Mutating a minibinder against CsgG

The target was the curli production assembly/transport component CsgG from unclassified Elusimicrobiota, possibly a single domain of the protein.

Target sequence: MRINKLSLLFALAFAVFFSSCATQTLVLKQGYDFSKVKRVAVLPFSGDIYSNSGQMVSEIFMKHLLGAGYNVVERNELDAIMKEYNLSKSGLMNPEQIKQLKLSGVDALVAGSITKDTPEMNLFENGYPRFVAAQAGITCRMIDVETGELLWAGSDTYDGMTQQTAFDYLAESIVRQLVRDIRNAKKIE

The site ran from a strand region of mostly aromatic and nonpolar residues to a helical face rich in charged ones. A 66-residue minibinder lay along it, making its contacts through its second helix.

Starting binder: MTAKELRKLAEKGFKELIKATEKAKKENPNNKEIVDTAILLIQKLRVMEKDLLPKIKFLEEDEADA

In silico complex, binder last:
Amino acid sequence: MRINKLSLLFALAFAVFFSSCATQTLVLKQGYDFSKVKRVAVLPFSGDIYSNSGQMVSEIFMKHLLGAGYNVVERNELDAIMKEYNLSKSGLMNPEQIKQLKLSGVDALVAGSITKDTPEMNLFENGYPRFVAAQAGITCRMIDVETGELLWAGSDTYDGMTQQTAFDYLAESIVRQLVRDIRNAKKIE
Amino acid sequence: MTAKELRKLAEKGFKELIKATEKAKKENPNNKEIVDTAILLIQKLRVMEKDLLPKIKFLEEDEADA
């Protein structure tokens, strides 16, 4: 069988595209001026079935958003707003909490759900050790605090050595995806 | 050193360490502690490689954006 140089180059280019990690479905609001989003608040993530990871995931997101150049609402300030105005069981913000976020100068809200959260395990099967990697998955969205509009949404899954490192990778990957999508939208305009 | 060079170094390092561990297992078939340790180490090294290489890919992205 003969493989010409053109087919090999096309196959290599194809592999490079897929190795850049196909990211889950992405929604980016067209025509929105993302430069106005400077101060963000991160809600505790919902959907934790197997562990109490929602607060941990939100803190990891805060770290990566800060590293990307956002002004991130401190946990104590957000907790005070949430505690004073009684968060619903579903974690949804009520109108008074939204008003307080606006008064604090918050431009956008980051919220999401944990879709996979399986801790790492060391097992012993059929007389041999077996390591099972931690599994993590999340969905994430960014919402304009003033209008309630969905600005951006993304998702990802990852398997890692520990639960914590898996969620750290996911938050970094998703924040990098957000920044990349905003930058690409500017180039099209 | 570039991020691409670091990735190649890491891939080579994981490959060589896995091979050495498999050799130790093969050369000590009757020592259950060595065999079990080697099996577990190989499994964890493969997960560590998956954990690390994407972080290096982020560095490659940063270099391309500079």
């Amino acid at each position: 069988m003969r493989i010409n140089k053109l087919s090999l180059l096309f196959a290599l280019a194809f592999a490079v595209f897929f190795s850049s990690c196909a990211t889950q479905t992405l929604v980016l609001k067209q025509g929105y001026d993302f430069s106005k989003v400077k101060r963000v608040a991160v809600l505790p993530f919902s959907g934790d079935i197997y562990s109490n990871s929602g607060q941990m995931v939100s803190e990891i997101f805060m770290k990566h958003l800060l590293g990307a150049g956002y002004n991130v609402v401190e946990r104590n300030e957000l907790d005070a707003i949430m505690k004073e105005y009684n968060l619903s069981k579903s974690g949804l913000m009520n109108p008074e909490q939204i008003k307080q976020l606006k008064l604090s100068g918050v431009d956008a809200l980051v919220a999401g759900s944990i879709t996979k959260d399986t801790p790492e395990m060391n097992l012993f099967e059929n007389g041999y050790p077996r390591f099972v990697a931690a599994q993590a998955g999340i969905t994430c969205r960014m919402i304009d605090v003033e209008t309630g509009e969905l600005l951006w949404a993304g998702s990802d899954t990852y398997d890692g050595m520990t639960q914590q490192t898996a969620f750290d990778y996911l938050a970094e990957s998703i924040v990098r995806q957000l920044v990349r999508d905003i930058r690409n939208a500017k180039k099209i305009e | 050193m570039t991020a691409k060079e670091l990735r190649k170094l890491a891939e080579k390092g994981f490959k060589e360490l896995i091979k050495a561990t498999e050799k130790a297992k093969k050369e000590n078939p009757n020592n259950k502690e060595i065999v079990d340790t080697a099996i577990l180490l190989i499994q964890k090294l493969r997960v560590m490689e998956k954990d690390l290489l994407p972080k290096i890919k982020f560095l490659e992205e940063d270099e391309a954006d500079a």

All structures, and all verdicts on whether binding rose, fell or held, were computed rather than measured. Each design added one mutation to the reference, the best binder up to that point, and was compared with it. Mutations were carried forward only where stated.

1. D36F replaced a binder aspartate that rested against target P129. In silico, it left affinity about the same. The phenylalanine reached target F124 and Y128 as well as P129, but binder K32 lost its hydrogen bond to the target G127 backbone and binder L40 lost contact with P129. Gains and losses may have cancelled.

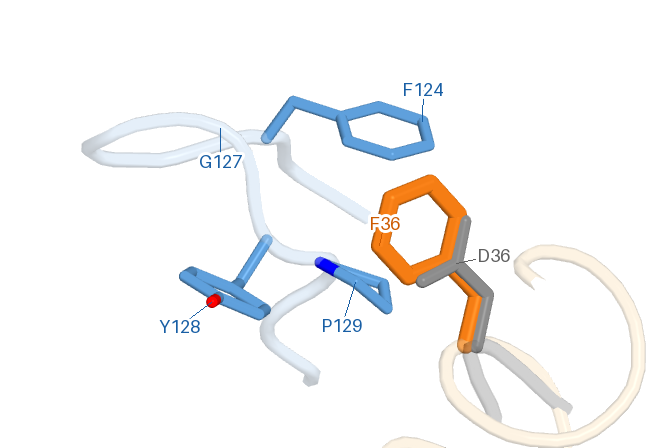
D36F near target F124, G127, Y128 and P129, with the old side chain gray, the new one orange and target residues blue. In every panel, a dashed line is a polar contact in that particular model; the text goes by what most predictions agree on, which may be fewer bonds.

2. T37G removed the side chain of a second-helix threonine that made no steady contact with the target. The mutation greatly boosted predicted affinity, and this design became the reference. Glycine made no steady contact either, and three contacts elsewhere disappeared, including the hydrogen bond from binder K32 to target G127. The contacts did not explain the gain, and glycine usually destabilizes helices. A change in how the binder's helix settled was one possibility.

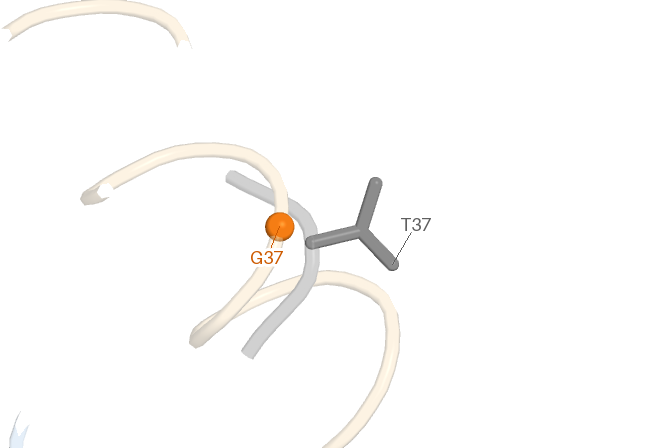
T37G, with no target residue close enough to be drawn.

3. D65E lengthened an acid near the binder's C-terminus that formed a salt bridge with target R183. Predicted target engagement was reduced. Glutamate kept the bridge, while small shifts occurred further up the helix, including binder P54 losing contact with target Y158. Preserving the charge pair was evidently not enough, though the cause was unclear.

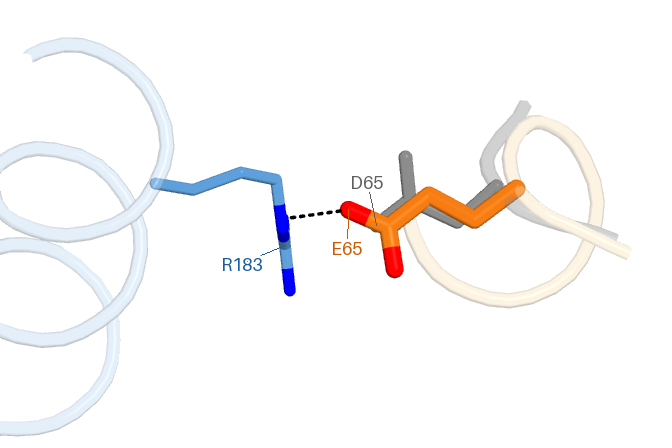
D65E beside target R183.

4. K50P replaced a binder lysine that only grazed target Y158. With it applied, binding was predicted to weaken. The proline's backbone hydrogen-bonded to Y158, but binder K44 lost its hydrogen bond to target N122 and binder D51 came away from target G160. Proline lacks the amide hydrogen a helix needs, and a second one so close to binder P54 may have distorted the binding helix.

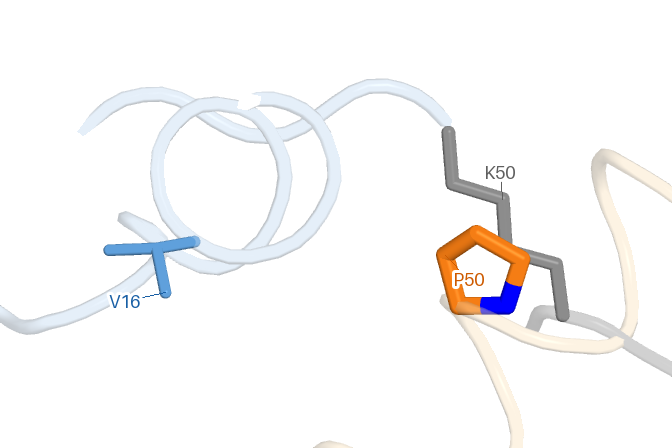
K50P with target V16.

5. K44Y changed a binder lysine that hydrogen-bonded to target N122 and lay against F131 and M161. In silico, affinity fell. Tyrosine retained the N122 and F131 contacts but lost M161. A flexible chain probably spanned these three target residues better than a rigid ring could.

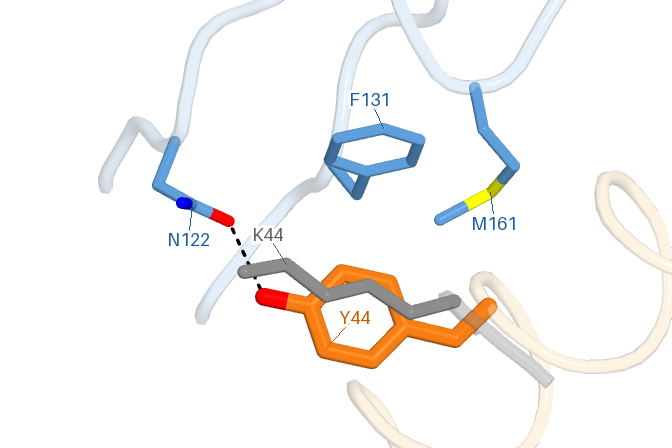
K44Y among target N122, F131 and M161.

6. E61W replaced a binder glutamate that formed salt bridges with target R176 and R180. The mutation largely spared predicted affinity. Tryptophan lay against R180, and binder D65 picked up a salt bridge to that arginine. Either the new contacts compensated or the original bridges had contributed little.

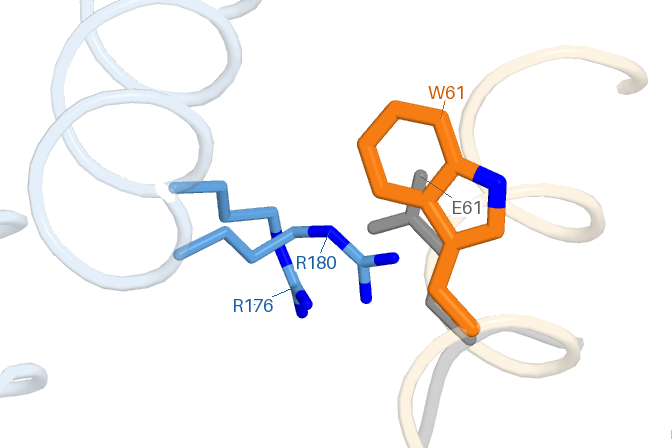
E61W beside target R176 and R180.

7. D65P put proline in place of the binder aspartate paired with target R183. Modelled engagement was poorer than for the reference. Proline made no steady target contact. Since glutamate had kept the bridge and also fared worse, the lost charge was not necessarily to blame, and proline may instead have disturbed the end of the helix.

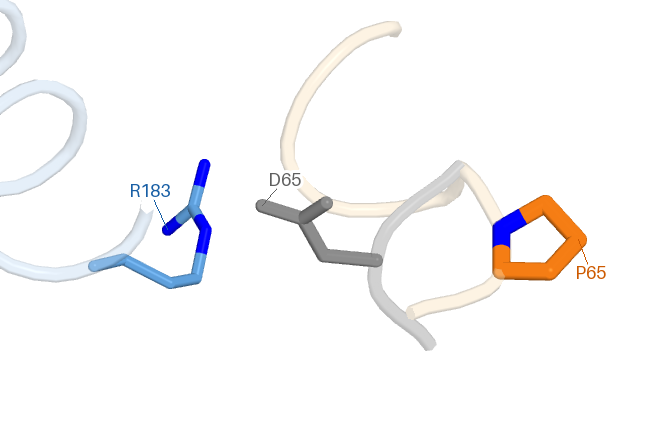
D65P near target R183.

8. E61D shortened by one carbon the binder acid that reached target R176 and R180. With this change, predicted binding was reduced. Aspartate held neither arginine, and binder P54 lost contact with target Y158. Tryptophan had given up the same bridges without penalty, so aspartate's poor helix-forming tendency may have mattered more than its short reach.

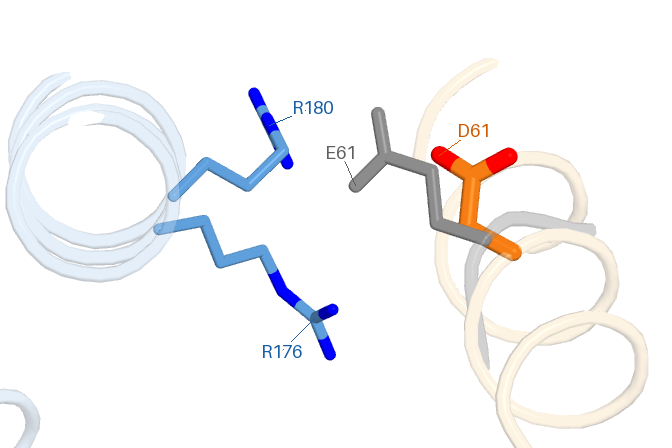
E61D near target R176 and R180.

9. L40Y enlarged a binder leucine that nestled against target N122, P129 and F131. In silico, affinity dropped sharply. The binder could no longer be placed on the target with confidence, so no new contacts could be assigned. The spot probably fitted a medium-sized aliphatic side chain and had no room for a long ring with a polar tip.

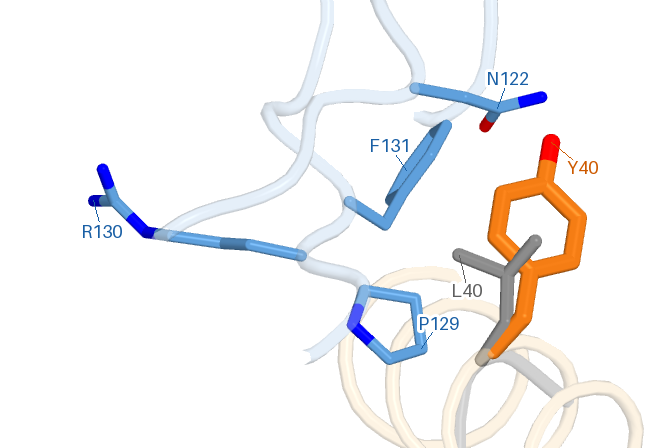
L40Y laid onto the earlier design's pose, with target N122, P129, R130 and F131.

10. P54A replaced a proline within the binder's second helix that touched target Y158 and Y169. The mutation raised predicted affinity and was carried forward with T37G as the new reference. Alanine kept both tyrosine contacts, and binder K50 gained a hydrogen bond to the target D159 backbone. Restoring a backbone amide hydrogen likely gave a more regular helix while preserving the nonpolar contact.

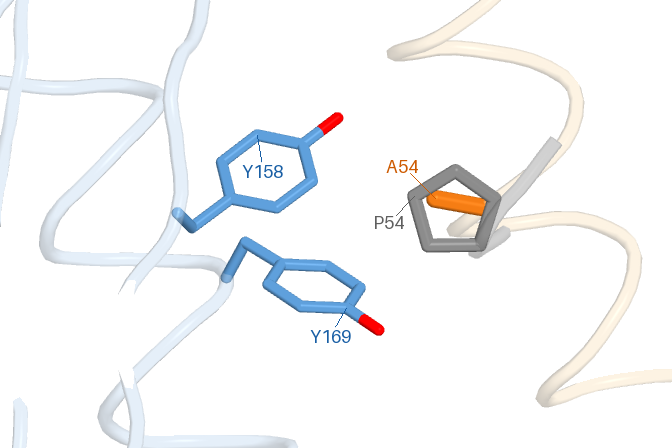
P54A against target Y158 and Y169.

11. D62L exchanged a binder aspartate, salt-bridged to target R176, for a nonpolar residue of similar shape. Predicted engagement was greatly reduced. Leucine made only glancing contact with the arginine. This suggested that the charge pair was important, although no other substitution here tested the idea.

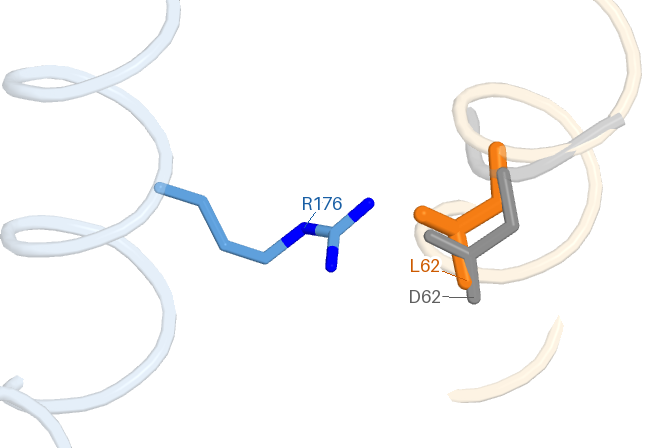
D62L near target R176, with the old binder laid onto the new pose.

12. A54M lengthened the binder alanine lying against target Y158 and Y169. With methionine in place, binding was predicted to hold roughly steady. Both contacts persisted. Binder D51 and K55 gained contact with Y169, while binder F58 lost it and K55 lost its salt bridge to target D168. The extra bulk seemed only to redistribute contacts, consistent with the earlier gain having come from removing proline.

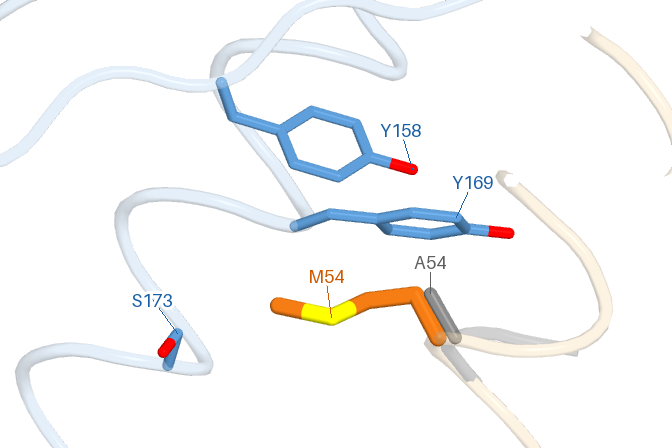
A54M with target Y158, Y169 and S173.

13. F58R replaced a binder phenylalanine that lay across target Y169, E172, S173 and R176. In silico, it lowered affinity. Arginine touched all four, adding a salt bridge to E172 and hydrogen bonds to S173 and the Y169 backbone. It also brought positive charge close to R176, and binder E61 and D65 lost their bridges to target R180 and R183, respectively. Repulsion and the loss of the aromatic ring probably outweighed the new polar contacts.

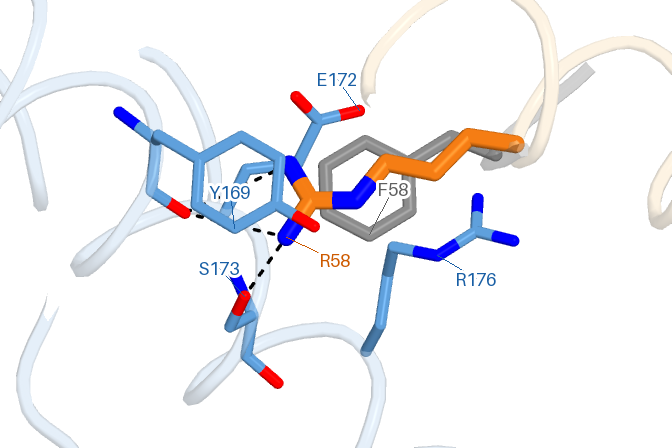
F58R against target Y169, E172, S173 and R176.

14. D51M changed a binder aspartate that hydrogen-bonded to target Y158 and the M161 backbone while touching G160. The mutation compromised predicted affinity. Methionine lay against target Y158, T165 and Y169 but hydrogen-bonded only through its backbone, to Y158. Binder K50 also lost its bond to target D159. Nonpolar contact apparently could not replace a carboxylate that accepted hydrogen bonds at the edge of the strand.

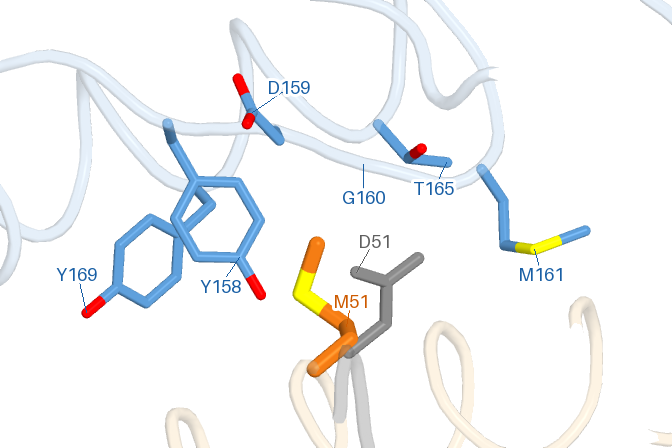
D51M among target Y158, D159, G160, M161, T165 and Y169.

15. D65S swapped the binder aspartate paired with target R183 for a small, neutral residue. Predicted engagement was comparable to the reference. Serine made no steady target contact, and binder E61 lost its bridge to target R176. The R183 salt bridge therefore looked dispensable, at least with A54 present.

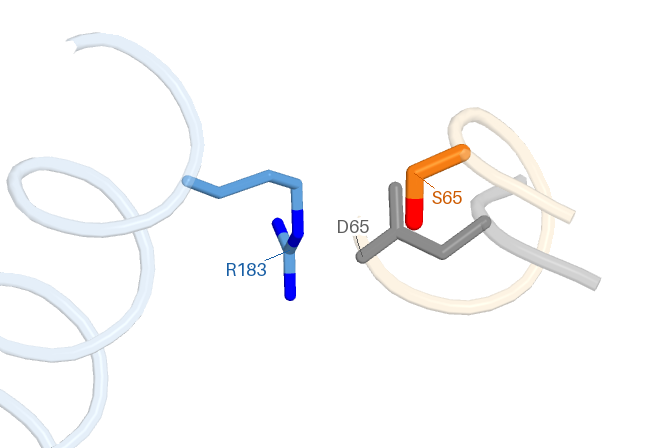
D65S near target R183.

16. E61A trimmed the binder glutamate that bridged target R176 and R180. With it applied, predicted binding was maintained. Alanine had no steady target contact, and elsewhere binder D51 gained contact with target T165 while binder F58 lost a backbone hydrogen bond to target R176. Helix-friendly alanine was tolerated where aspartate had not been, which suggested that helix preference counted for more than the bridges, though the references differed.

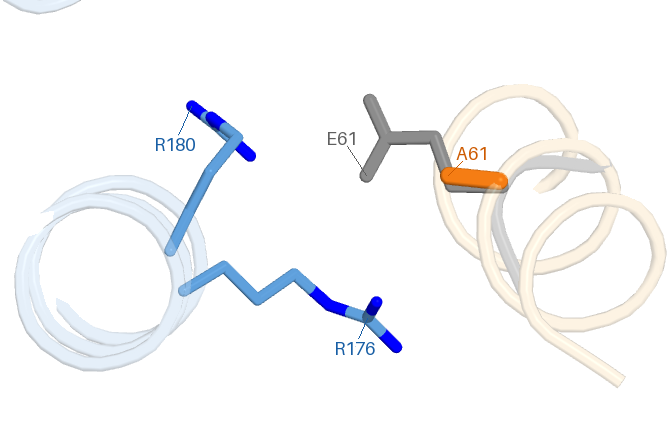
E61A near target R176 and R180.

17. D65I put a branched, nonpolar residue in place of the binder aspartate facing target R183. In silico, affinity was little changed. Isoleucine rested against the arginine and left the other contacts intact, further evidence that this position did not need a charge.

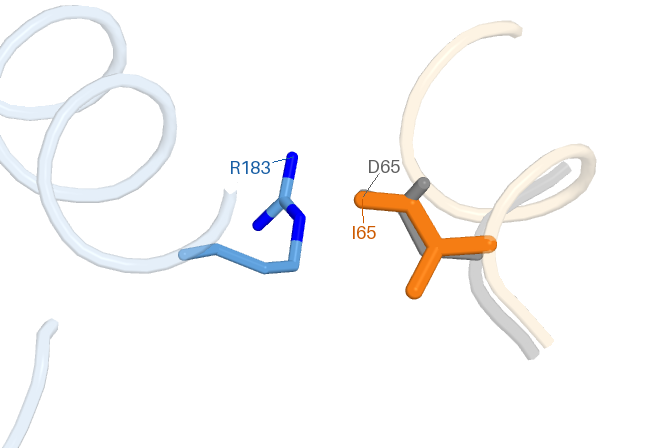
D65I beside target R183.

18. E61K reversed the charge of the binder residue paired with target R176 and R180. The mutation left predicted affinity about where it was. Lysine sat close to the like-charged R180, and binder F58 lost its backbone hydrogen bond to R176. A flexible side chain at the interface's edge could probably soften the repulsion by turning toward solvent.

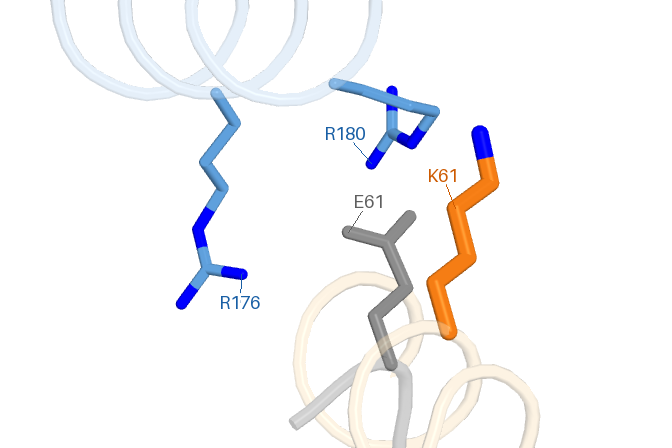
E61K near target R176 and R180.

The best binder overall was design 10, carrying T37G and P54A. Its predicted binding was far better than that of the starting design, and its interface was modelled with confidence.

Final binder: MTAKELRKLAEKGFKELIKATEKAKKENPNNKEIVDGAILLIQKLRVMEKDLLAKIKFLEEDEADA

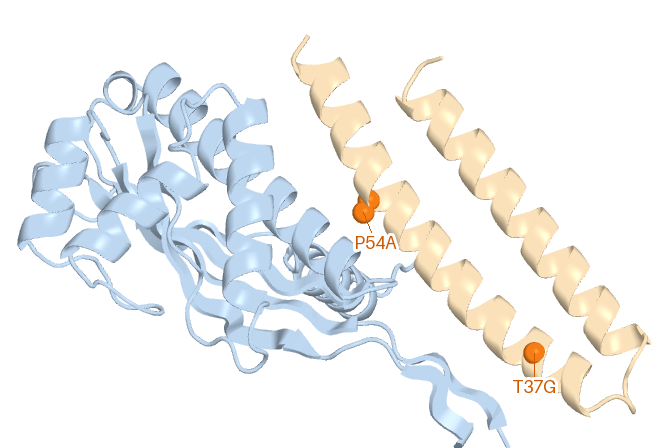
The final complex, with the target pale blue, the binder pale orange and the side chains that differ from the start shown as orange spheres.

For this target, the predictions favored one long helix with fitted side chains along the strands. Binder L40 suited the patch around target P129 and F131, flexible K44 spanned target N122, F131 and M161, and D51 supplied hydrogen bonds to target Y158 and M161. Binder I39, Q43, V47 and M48 also lined this region but were never varied. Glycine was strongly preferred to threonine at binder position 37, for reasons the contacts did not reveal.

On the target's helical face, the predictions favored alanine or methionine at binder position 54 against the two tyrosines, aromatic F58 across Y169 to R176, and acidic D62 paired with R176. Binder K55, also untested, bridged target D168 and E172. The salt bridges from binder positions 61 and 65 appeared optional, and extra aromatic contact at 36 brought no gain. The changes to avoid were proline in the binding helix, tyrosine at 40 or 44, nonpolar replacements for D51 or D62, arginine at 58, and the seemingly conservative swaps E61D and D65E.